The target is dihydropteroate synthase from the Terrabacteria group.

Target sequence: MATVAAEYNIPCILMHNREEKPYTNLMKDVLEDLIESINIALDAGVKRENIILDPGIGFAKSYEENLIVMNNLEKIVKMGYPVLLATSRKSMIGFALDLPVTKRLEGTIATTVMGIMKGCKIIRVHDIVENKRACIMTDKILKMK

Starting minibinder sequence: HRRIRFYVEREPDTGILLVQRADDHDVAVIARRDYPSEADRWIAYAVFILLGGRPPREMTVTDLPDGRQRVDTVL

Backbone model:
Amino acid sequence: MATVAAEYNIPCILMHNREEKPYTNLMKDVLEDLIESINIALDAGVKRENIILDPGIGFAKSYEENLIVMNNLEKIVKMGYPVLLATSRKSMIGFALDLPVTKRLEGTIATTVMGIMKGCKIIRVHDIVENKRACIMTDKILKMK
Amino acid sequence: HRRIRFYVEREPDTGILLVQRADDHDVAVIARRDYPSEADRWIAYAVFILLGGRPPREMTVTDLPDGRQRVDTVL
Repeated sequence: MATVAAEYNIPCILMHNREEKPYTNLMKDVLEDLIESINIALDAGVKRENIILDPGIGFAKSYEENLIVMNNLEKIVKMGYPVLLATSRKSMIGFALDLPVTKRLEGTIATTVMGIMKGCKIIRVHDIVENKRACIMTDKILKMK
Repeated sequence: HRRIRFYVEREPDTGILLVQRADDHDVAVIARRDYPSEADRWIAYAVFILLGGRPPREMTVTDLPDGRQRVDTVL
């Protein structure tokens, strides 16, 4: 798969996840895990411009750990690859707000705007019209010096 | 072989791309790049994400009269 991706210029999404190893220092561990994934992909011939990182919200992380990763997204962005944020309607939002999936729009928008401000470039969302408007508004603001 | 179609909209002022499956009104990918400089690569990223990380065997981009683009893939 990695060799095929390199040969045909196919994107490679590296999502942070862990199987059974506990965290010692959450953000240090997340960054080191991502570095390992990046090195594996580069060693397999994947081009740097085809790597996309994903913090893996909702994967191998407790509720509080997900919030910490959200508050530290800029550290992942600083690794120098586009970051995909996929938080839309996820259980982190439901637990924080005590709301069912269908009522998580405002919480989703908050994470979308926060991700944009911290440098995320790609966002996978539900509630498409609402999130599109939030992205446009945020980017218009951010273009101002 | 499975055929999946996407539509691409570009916001003229921000350059934001919105990519969505034609048969899925519930989810989309938004890419926040300068549209004129790298649009084809960002379209490919979004399609790949919407395909769940599965690379298509074929991908064709067609410009539409209404200003959108249509992406046809074969898995």

Every structure and binding effect described here was computed, and none was measured.

## Round 1: L18D+P55M

In the starting binder, which served as the first working design, Leu18 on strand 2 lay against target Ile128 and Lys132, and loop residue Pro55 touched target Ile10. The two mutations were predicted to diminish binding and were dropped. Asp18 formed a salt bridge with target Lys132 and Met55 also reached target Tyr8, but putting a charge beside hydrophobic Ile128 may have cost more.

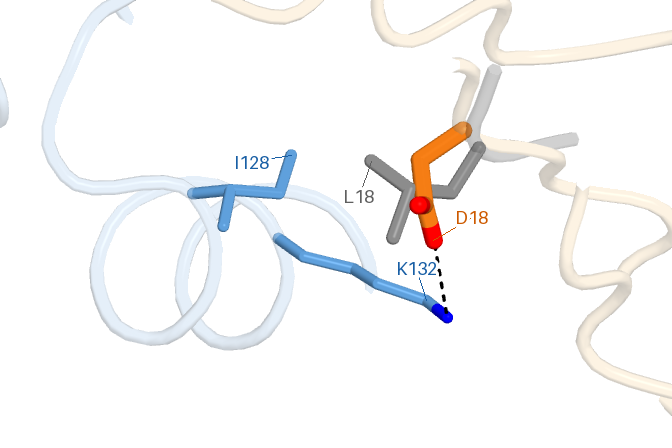
L18D beside target Ile128 and Lys132, with the old side chain in gray, the new one in orange and target residues in blue. In every panel, a dashed line is a polar contact in that particular model; a bond that most other predictions lack is treated as absent in the text.

## Round 2: R32E+R41P

The binder's loop residue Arg32 touched target Ile116, hydrogen-bonded to the backbone of Cys120 and Lys121, and paired with Asp139. Arg41, on binder helix 1, touched target Glu49. Predicted affinity decreased. Glu32 kept the backbone bond to Lys121 but faced Asp139 with a like charge, a probable penalty. Pro41 had no lasting contact and may also have strained the helix.

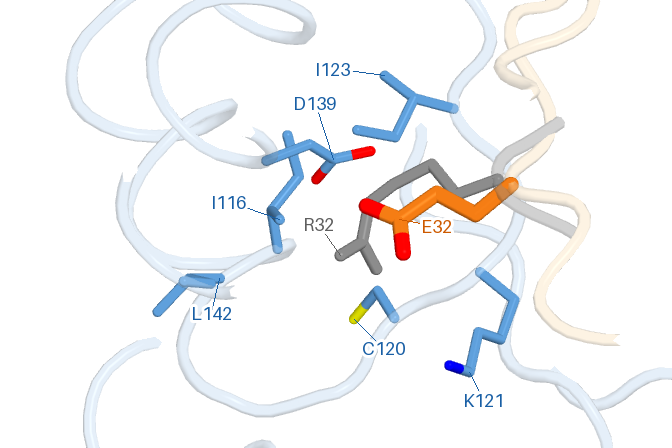
R32E with target Ile116, Cys120, Lys121 and Asp139.

## Round 3: T14Q+V27K

Both mutations fell in binder loops, where Thr14 rested on target Asp139 and Lys140, and Val27 on target Arg124. The pair was predicted to be harmful. Gln14 lost its hold, Lys27 shifted to target His126, and the salt bridge from binder Asp13 to Lys140 disappeared. A loosening of the loop around position 14 could explain the result.

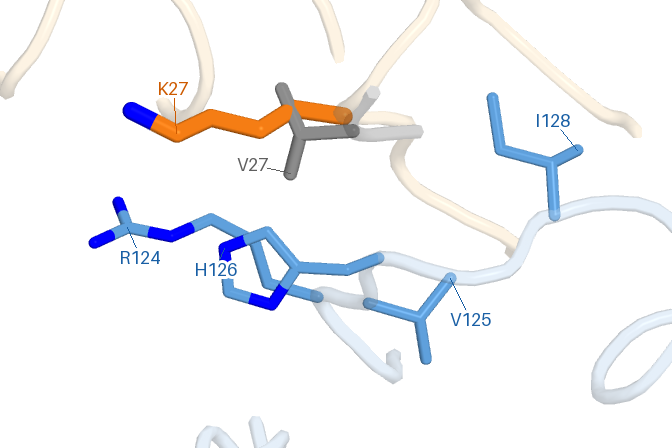
V27K near target Arg124, Val125, His126 and Ile128.

## Round 4: V27W+R32Q

This round replaced binder Val27, next to target Arg124, and binder Arg32, the partner of target Asp139. Together the mutations were predicted to diminish binding. Trp27 spread across target Arg124, Val125 and His126, but Gln32 gave up the salt bridge and the contacts with target Ile116 and Cys120. The added surface apparently could not make up for the arginine.

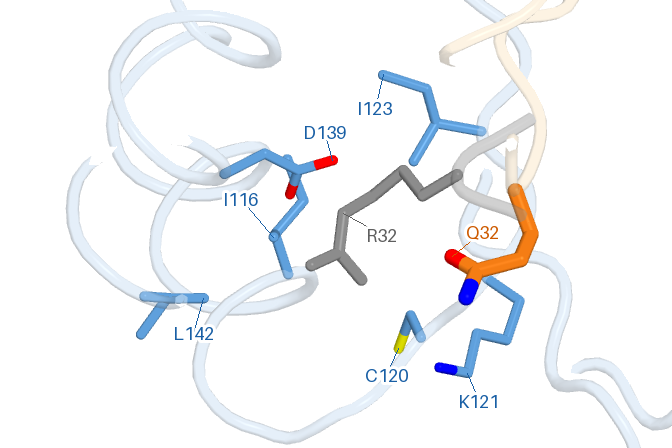
R32Q among target Ile116, Cys120, Lys121 and Asp139.

## Round 5: I30L+F48V

Ile30, on binder strand 3, shared a backbone hydrogen bond with target Ile123 and nestled among Val125, Asn131, Lys132 and Cys135. Phe48, on helix 1, covered target Ile10, Pro11 and Ile13. Predicted affinity increased, and both mutations entered the working design. Leu30 kept all its partners except Val125, while Val48 touched only Pro11. These thinner contacts do not explain the gain, and neither mutation can be credited alone.

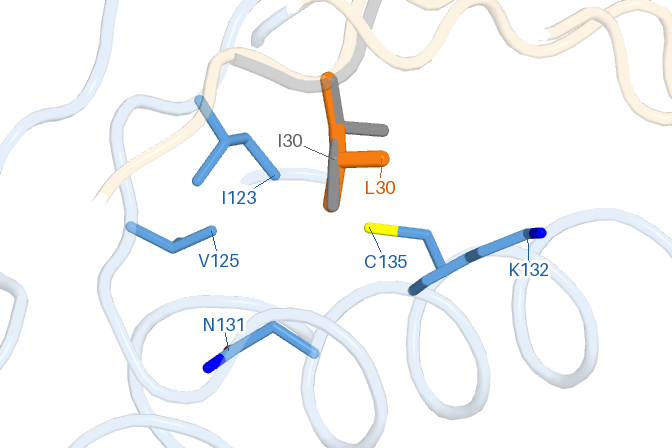
I30L with target Ile123, Val125, Asn131, Lys132 and Cys135.

## Round 6: L30I+Y45H

Binder Leu30 sat against target Asn131, Lys132 and Cys135. Tyr45, on helix 1, lay on target Pro11, Ile52 and Ile122 and hydrogen-bonded to the Glu49 backbone. Changing them was predicted to be harmful. Ile30 regained target Val125, but His45 lost Ile122 and the hydrogen bond. A smaller, more polar ring may suit this hydrophobic patch poorly.

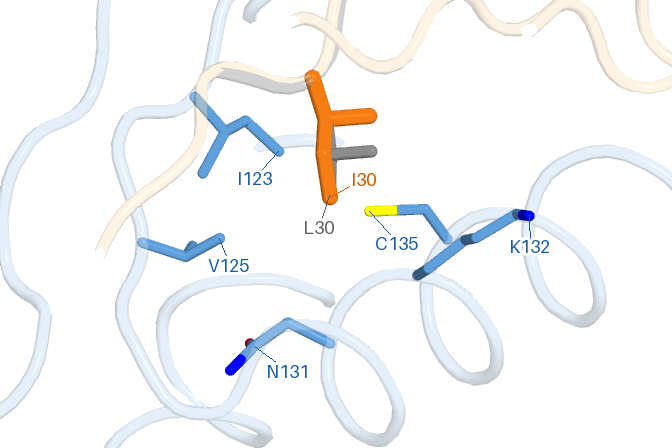
L30I amid target Ile123, Val125, Asn131, Lys132 and Cys135.

## Round 7: A31L+W42Y

Ala31, on binder strand 3, only grazed target Lys121 and Ile122, while Trp42 on helix 1 contacted both, along with target Pro82. The mutations were predicted to boost binding and were carried forward. Leu31 now pressed against Ile122, and Tyr42 kept the tryptophan's partners. The larger aliphatic side chain and smaller ring may fit together better around Ile122.

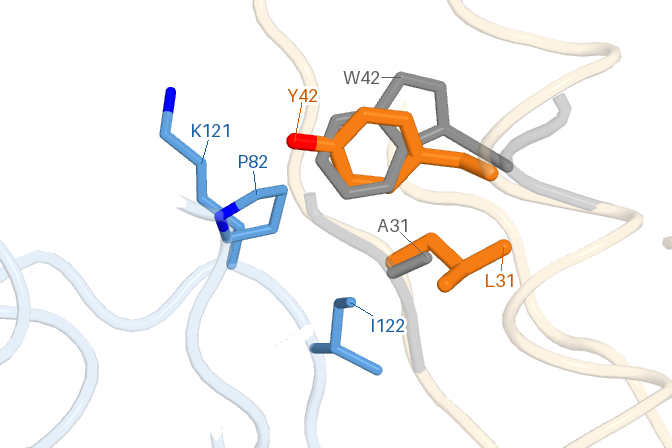
W42Y and A31L next to target Pro82, Lys121 and Ile122.

## Round 8: E11D+R33P

Glu11, on binder strand 1, touched target Ile136, whereas loop residue Arg33 had no consistent partner. Predicted affinity increased, so the working design took both mutations. Asp11 still touched Ile136, and Pro33 made no lasting contact. The contacts offer no clear reason, though proline might stiffen the loop that holds binder Arg32.

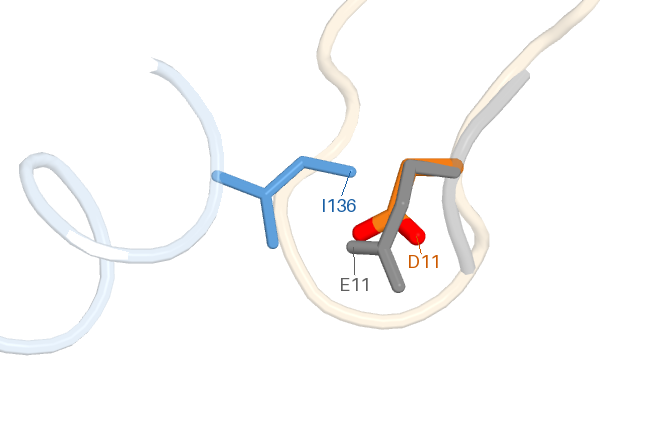
E11D beside target Ile136.

## Round 9: D34K+P55V

In the binder's loops, Asp34 formed a salt bridge with target Lys121 and Pro55 leaned on target Ile10. The pair was predicted to be harmless, but with no gain it was not kept. Val55 preserved the Ile10 contact while Lys34 lost the bridge, which suggests that this charge pair contributed little.

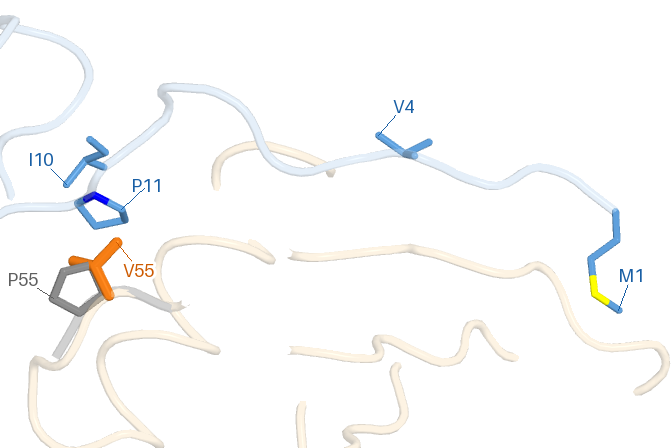
P55V near target Met1, Val4, Ile10 and Pro11.

## Round 10: L30V+Y45F

Binder Leu30 now touched target Val125, Asn131 and Lys132, and binder Tyr45 covered the patch around target Pro11 and Ile52 while bonding to Glu49. Predicted affinity was essentially unchanged, and the working design stayed as it was. Val30 kept its backbone bond and settled against target Ile123 and Cys135. Phe45 lost the hydrogen bond but retained most of the packing, so the ring probably matters more than the hydroxyl.

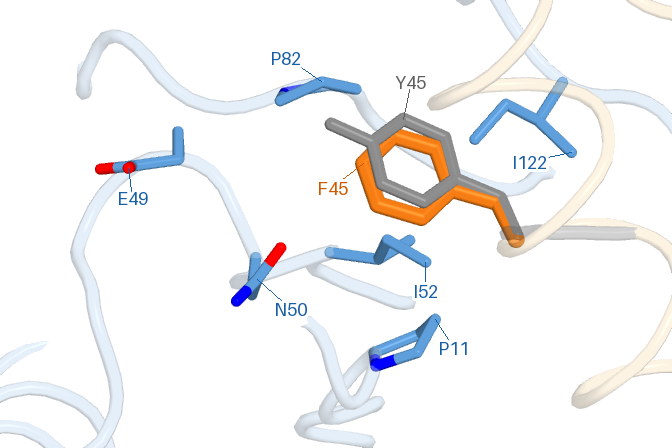
Y45F with target Pro11, Glu49, Asn50, Ile52, Pro82 and Ile122.

## Round 11: L31M+I49M

Binder Leu31 contacted target Ile122, and Ile49 on helix 1 contacted target Ile13 and Leu84. The two methionines were predicted to diminish binding. Both kept those partners, and Met49 added target Ile52 and Ile122, so their contacts do not account for the loss. Flexible methionines may cost more to hold in place than branched side chains.

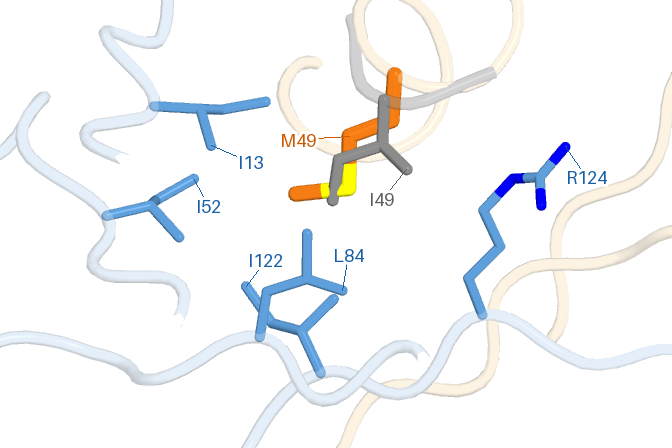
I49M among target Ile13, Ile52, Leu84, Ile122 and Arg124.

## Round 12: E9P+L18H

Glu9, on binder strand 1, made a salt bridge with target Lys132, and binder Leu18 lay on target Ile128. Predicted affinity decreased sharply. His18 still touched Ile128, but Pro9 lost the bridge, and binder Asp11 and Asp13 came away from target Ile136 and Lys140, respectively. Proline lacks a backbone NH and may have distorted the strand and following loop, although histidine could share the blame.

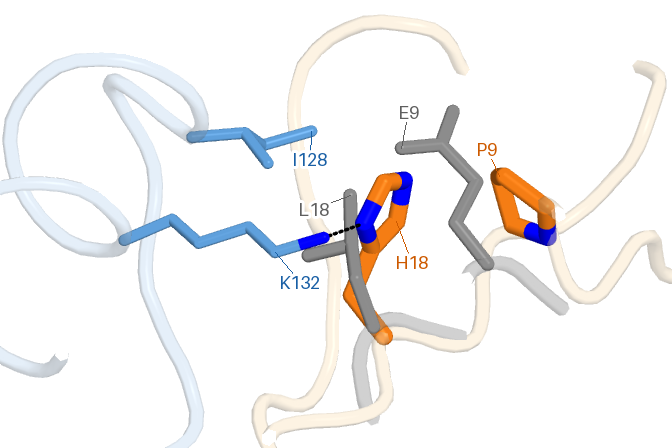
L18H and E9P beside target Ile128 and Lys132.

## Round 13: R41V+P56D

Binder Arg41 rested on target Glu49, while loop residue Pro56 made no regular contact with the target. This combination was predicted to be harmful. Val41 scarcely reached Glu49, and Asp56 found no partner. The cause may lie within the binder, since valine is a poor helix former and removing a proline can loosen a loop.

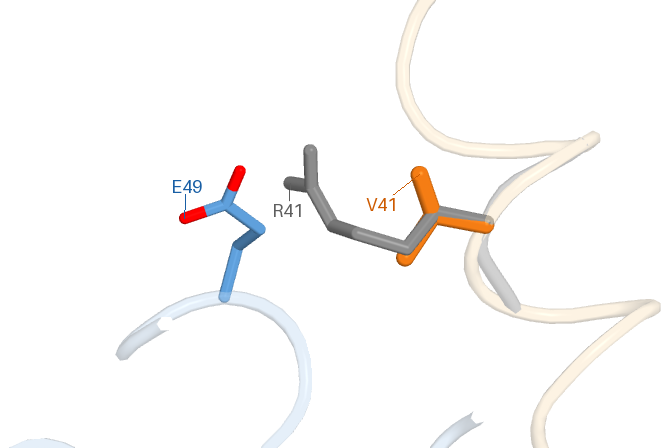
R41V near target Glu49.

## Round 14: R41M+A44G

On binder helix 1, Arg41 touched target Glu49 and Ala44 just brushed target Pro11. Predicted affinity held about level, and neither mutation was adopted. Met41 and Gly44 made only glancing contact with those residues. Close packing on Glu49 therefore seems dispensable, and its loss probably does not explain round 13.

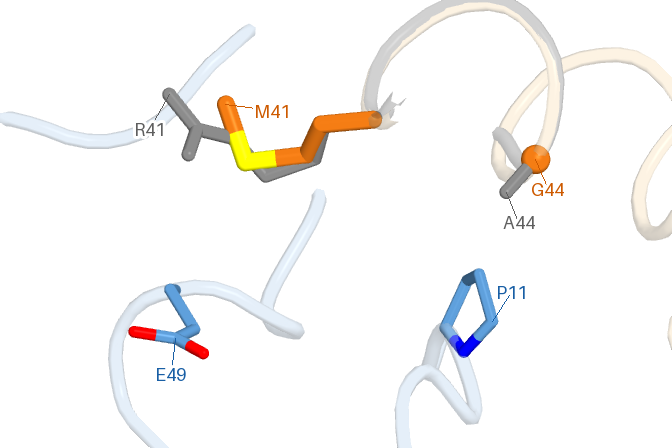
R41M and A44G with target Pro11 and Glu49.

## Round 15: V27T+L30I

Binder Val27 lay against target Arg124 and His126, and binder Leu30 against target Val125, Asn131 and Lys132. The mutations were predicted to be harmless but no improvement, and were left out. Thr27 kept only His126, while Ile30 added target Cys135. Position 30 appears to tolerate several branched hydrophobic residues, which makes Y45H the likelier problem in round 6.

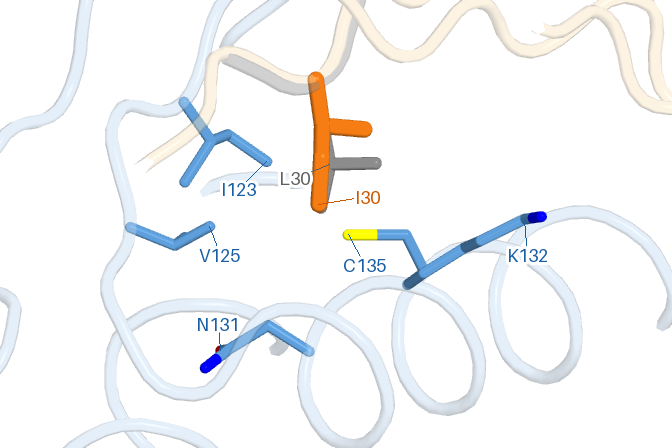
L30I alongside target Ile123, Val125, Asn131, Lys132 and Cys135.

## Round 16: D13Q+L31K

The binder's loop residue Asp13 had a salt bridge with target Lys140 and a backbone hydrogen bond to Lys143, and binder Leu31 covered target Ile122. The pair was predicted to diminish binding greatly. Gln13 managed only a hydrogen bond to Lys140, Lys31 hardly met the target, and binder Glu9 lost its bridge to target Lys132. Losing charge pairs and hydrophobic packing at once probably explains the size of the drop.

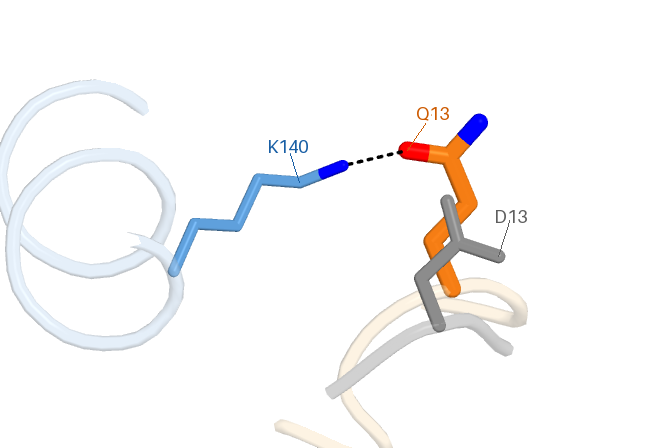
D13Q beside target Lys140.

## Round 17: V29W+D34Q

Val29, on binder strand 3, touched target Arg124, and binder Asp34 paired with target Lys121. Predicted affinity decreased. Trp29 extended to target Leu84 and Ile122, but binder Ile49 lost the former and Tyr45 the latter. Gln34 gave up the salt bridge, yet round 9 had tolerated that loss, so crowding of the helix by tryptophan is the more plausible cause.

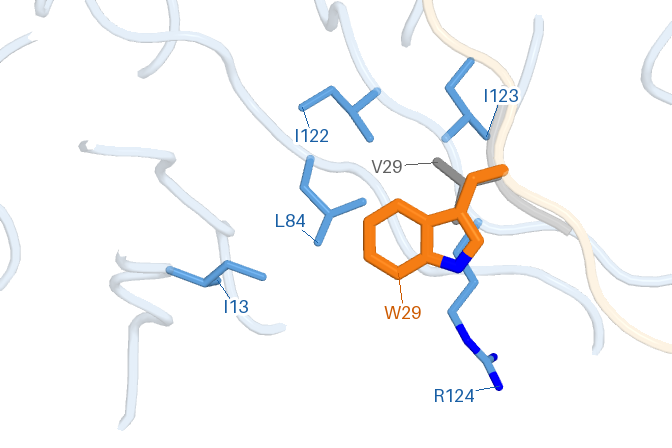
V29W among target Ile13, Leu84, Ile122, Ile123 and Arg124.

## Round 18: R32F+I49W

Binder Arg32 bonded to target Asp139 and the Cys120 backbone, and binder Ile49 sat on target Ile13 and Leu84. The aromatic replacements were predicted to be harmful. Phe32 lay among target Ile116, Lys121, Ile123 and Cys135 but lost both of those polar links, while Trp49 also reached target Ala86, Ile122 and Arg124. As in round 4, extra packing apparently did not compensate for the arginine.

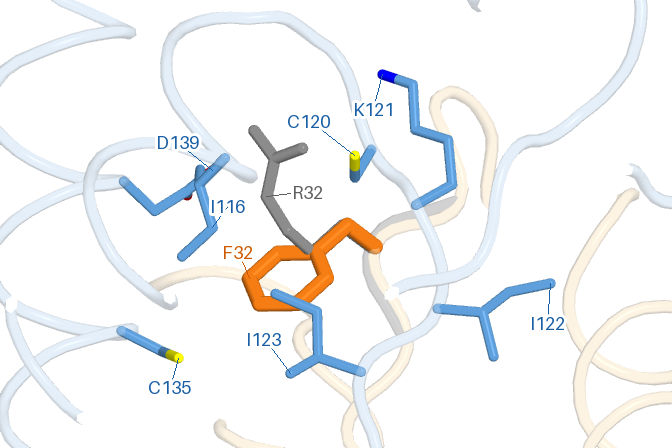
R32F with target Ile116, Cys120, Lys121, Ile123, Cys135 and Asp139.

## The resulting design and what the target wants

The best design was the one reached in round 8, carrying E11D+I30L+A31L+R33P+W42Y+F48V. Its predicted binding was far better than that of the starting binder.

Final sequence: HRRIRFYVERDPDTGILLVQRADDHDVAVLLRPDYPSEADRYIAYAVVILLGGRPPREMTVTDLPDGRQRVDTVL

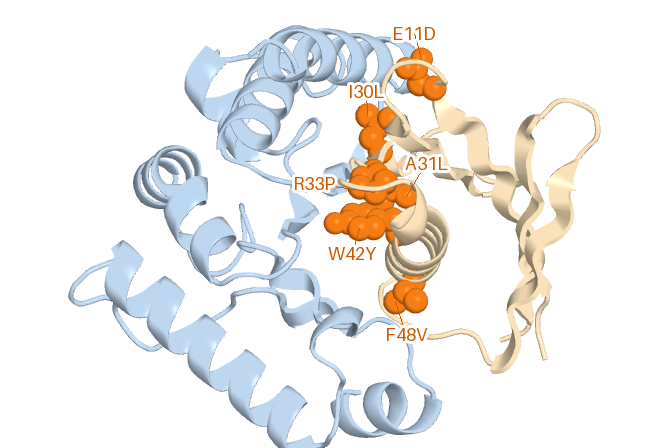
The final complex, with the target in pale blue, the binder in pale orange and side chains that differ from the start as orange spheres.

The predictions favor a binder whose strand 3 pairs with the backbone of target Val125 and Ile123 through positions 28 and 30. They favor a branched hydrophobic residue at 30, leucine at 31 against target Ile122, and arginine at 32 to reach target Asp139 and Cys120. Acidic residues at binder positions 9 and 13 appear to suit target Lys132 and Lys140, with leucine at 18 on target Ile128. On the binder helix, the preferred pattern is tyrosine at 42, tyrosine or phenylalanine at 45, valine at 48 and isoleucine at 49, covering the target's hydrophobic surface around Pro11, Ile13, Ile52, Leu84 and Ile122.

The predictions argue against proline in strand 1, polar residues at binder positions 18 and 31, histidine at 45, and larger side chains at 29 and 49, even when they add contacts. Because every round changed two residues, each of these single-position preferences remains an inference.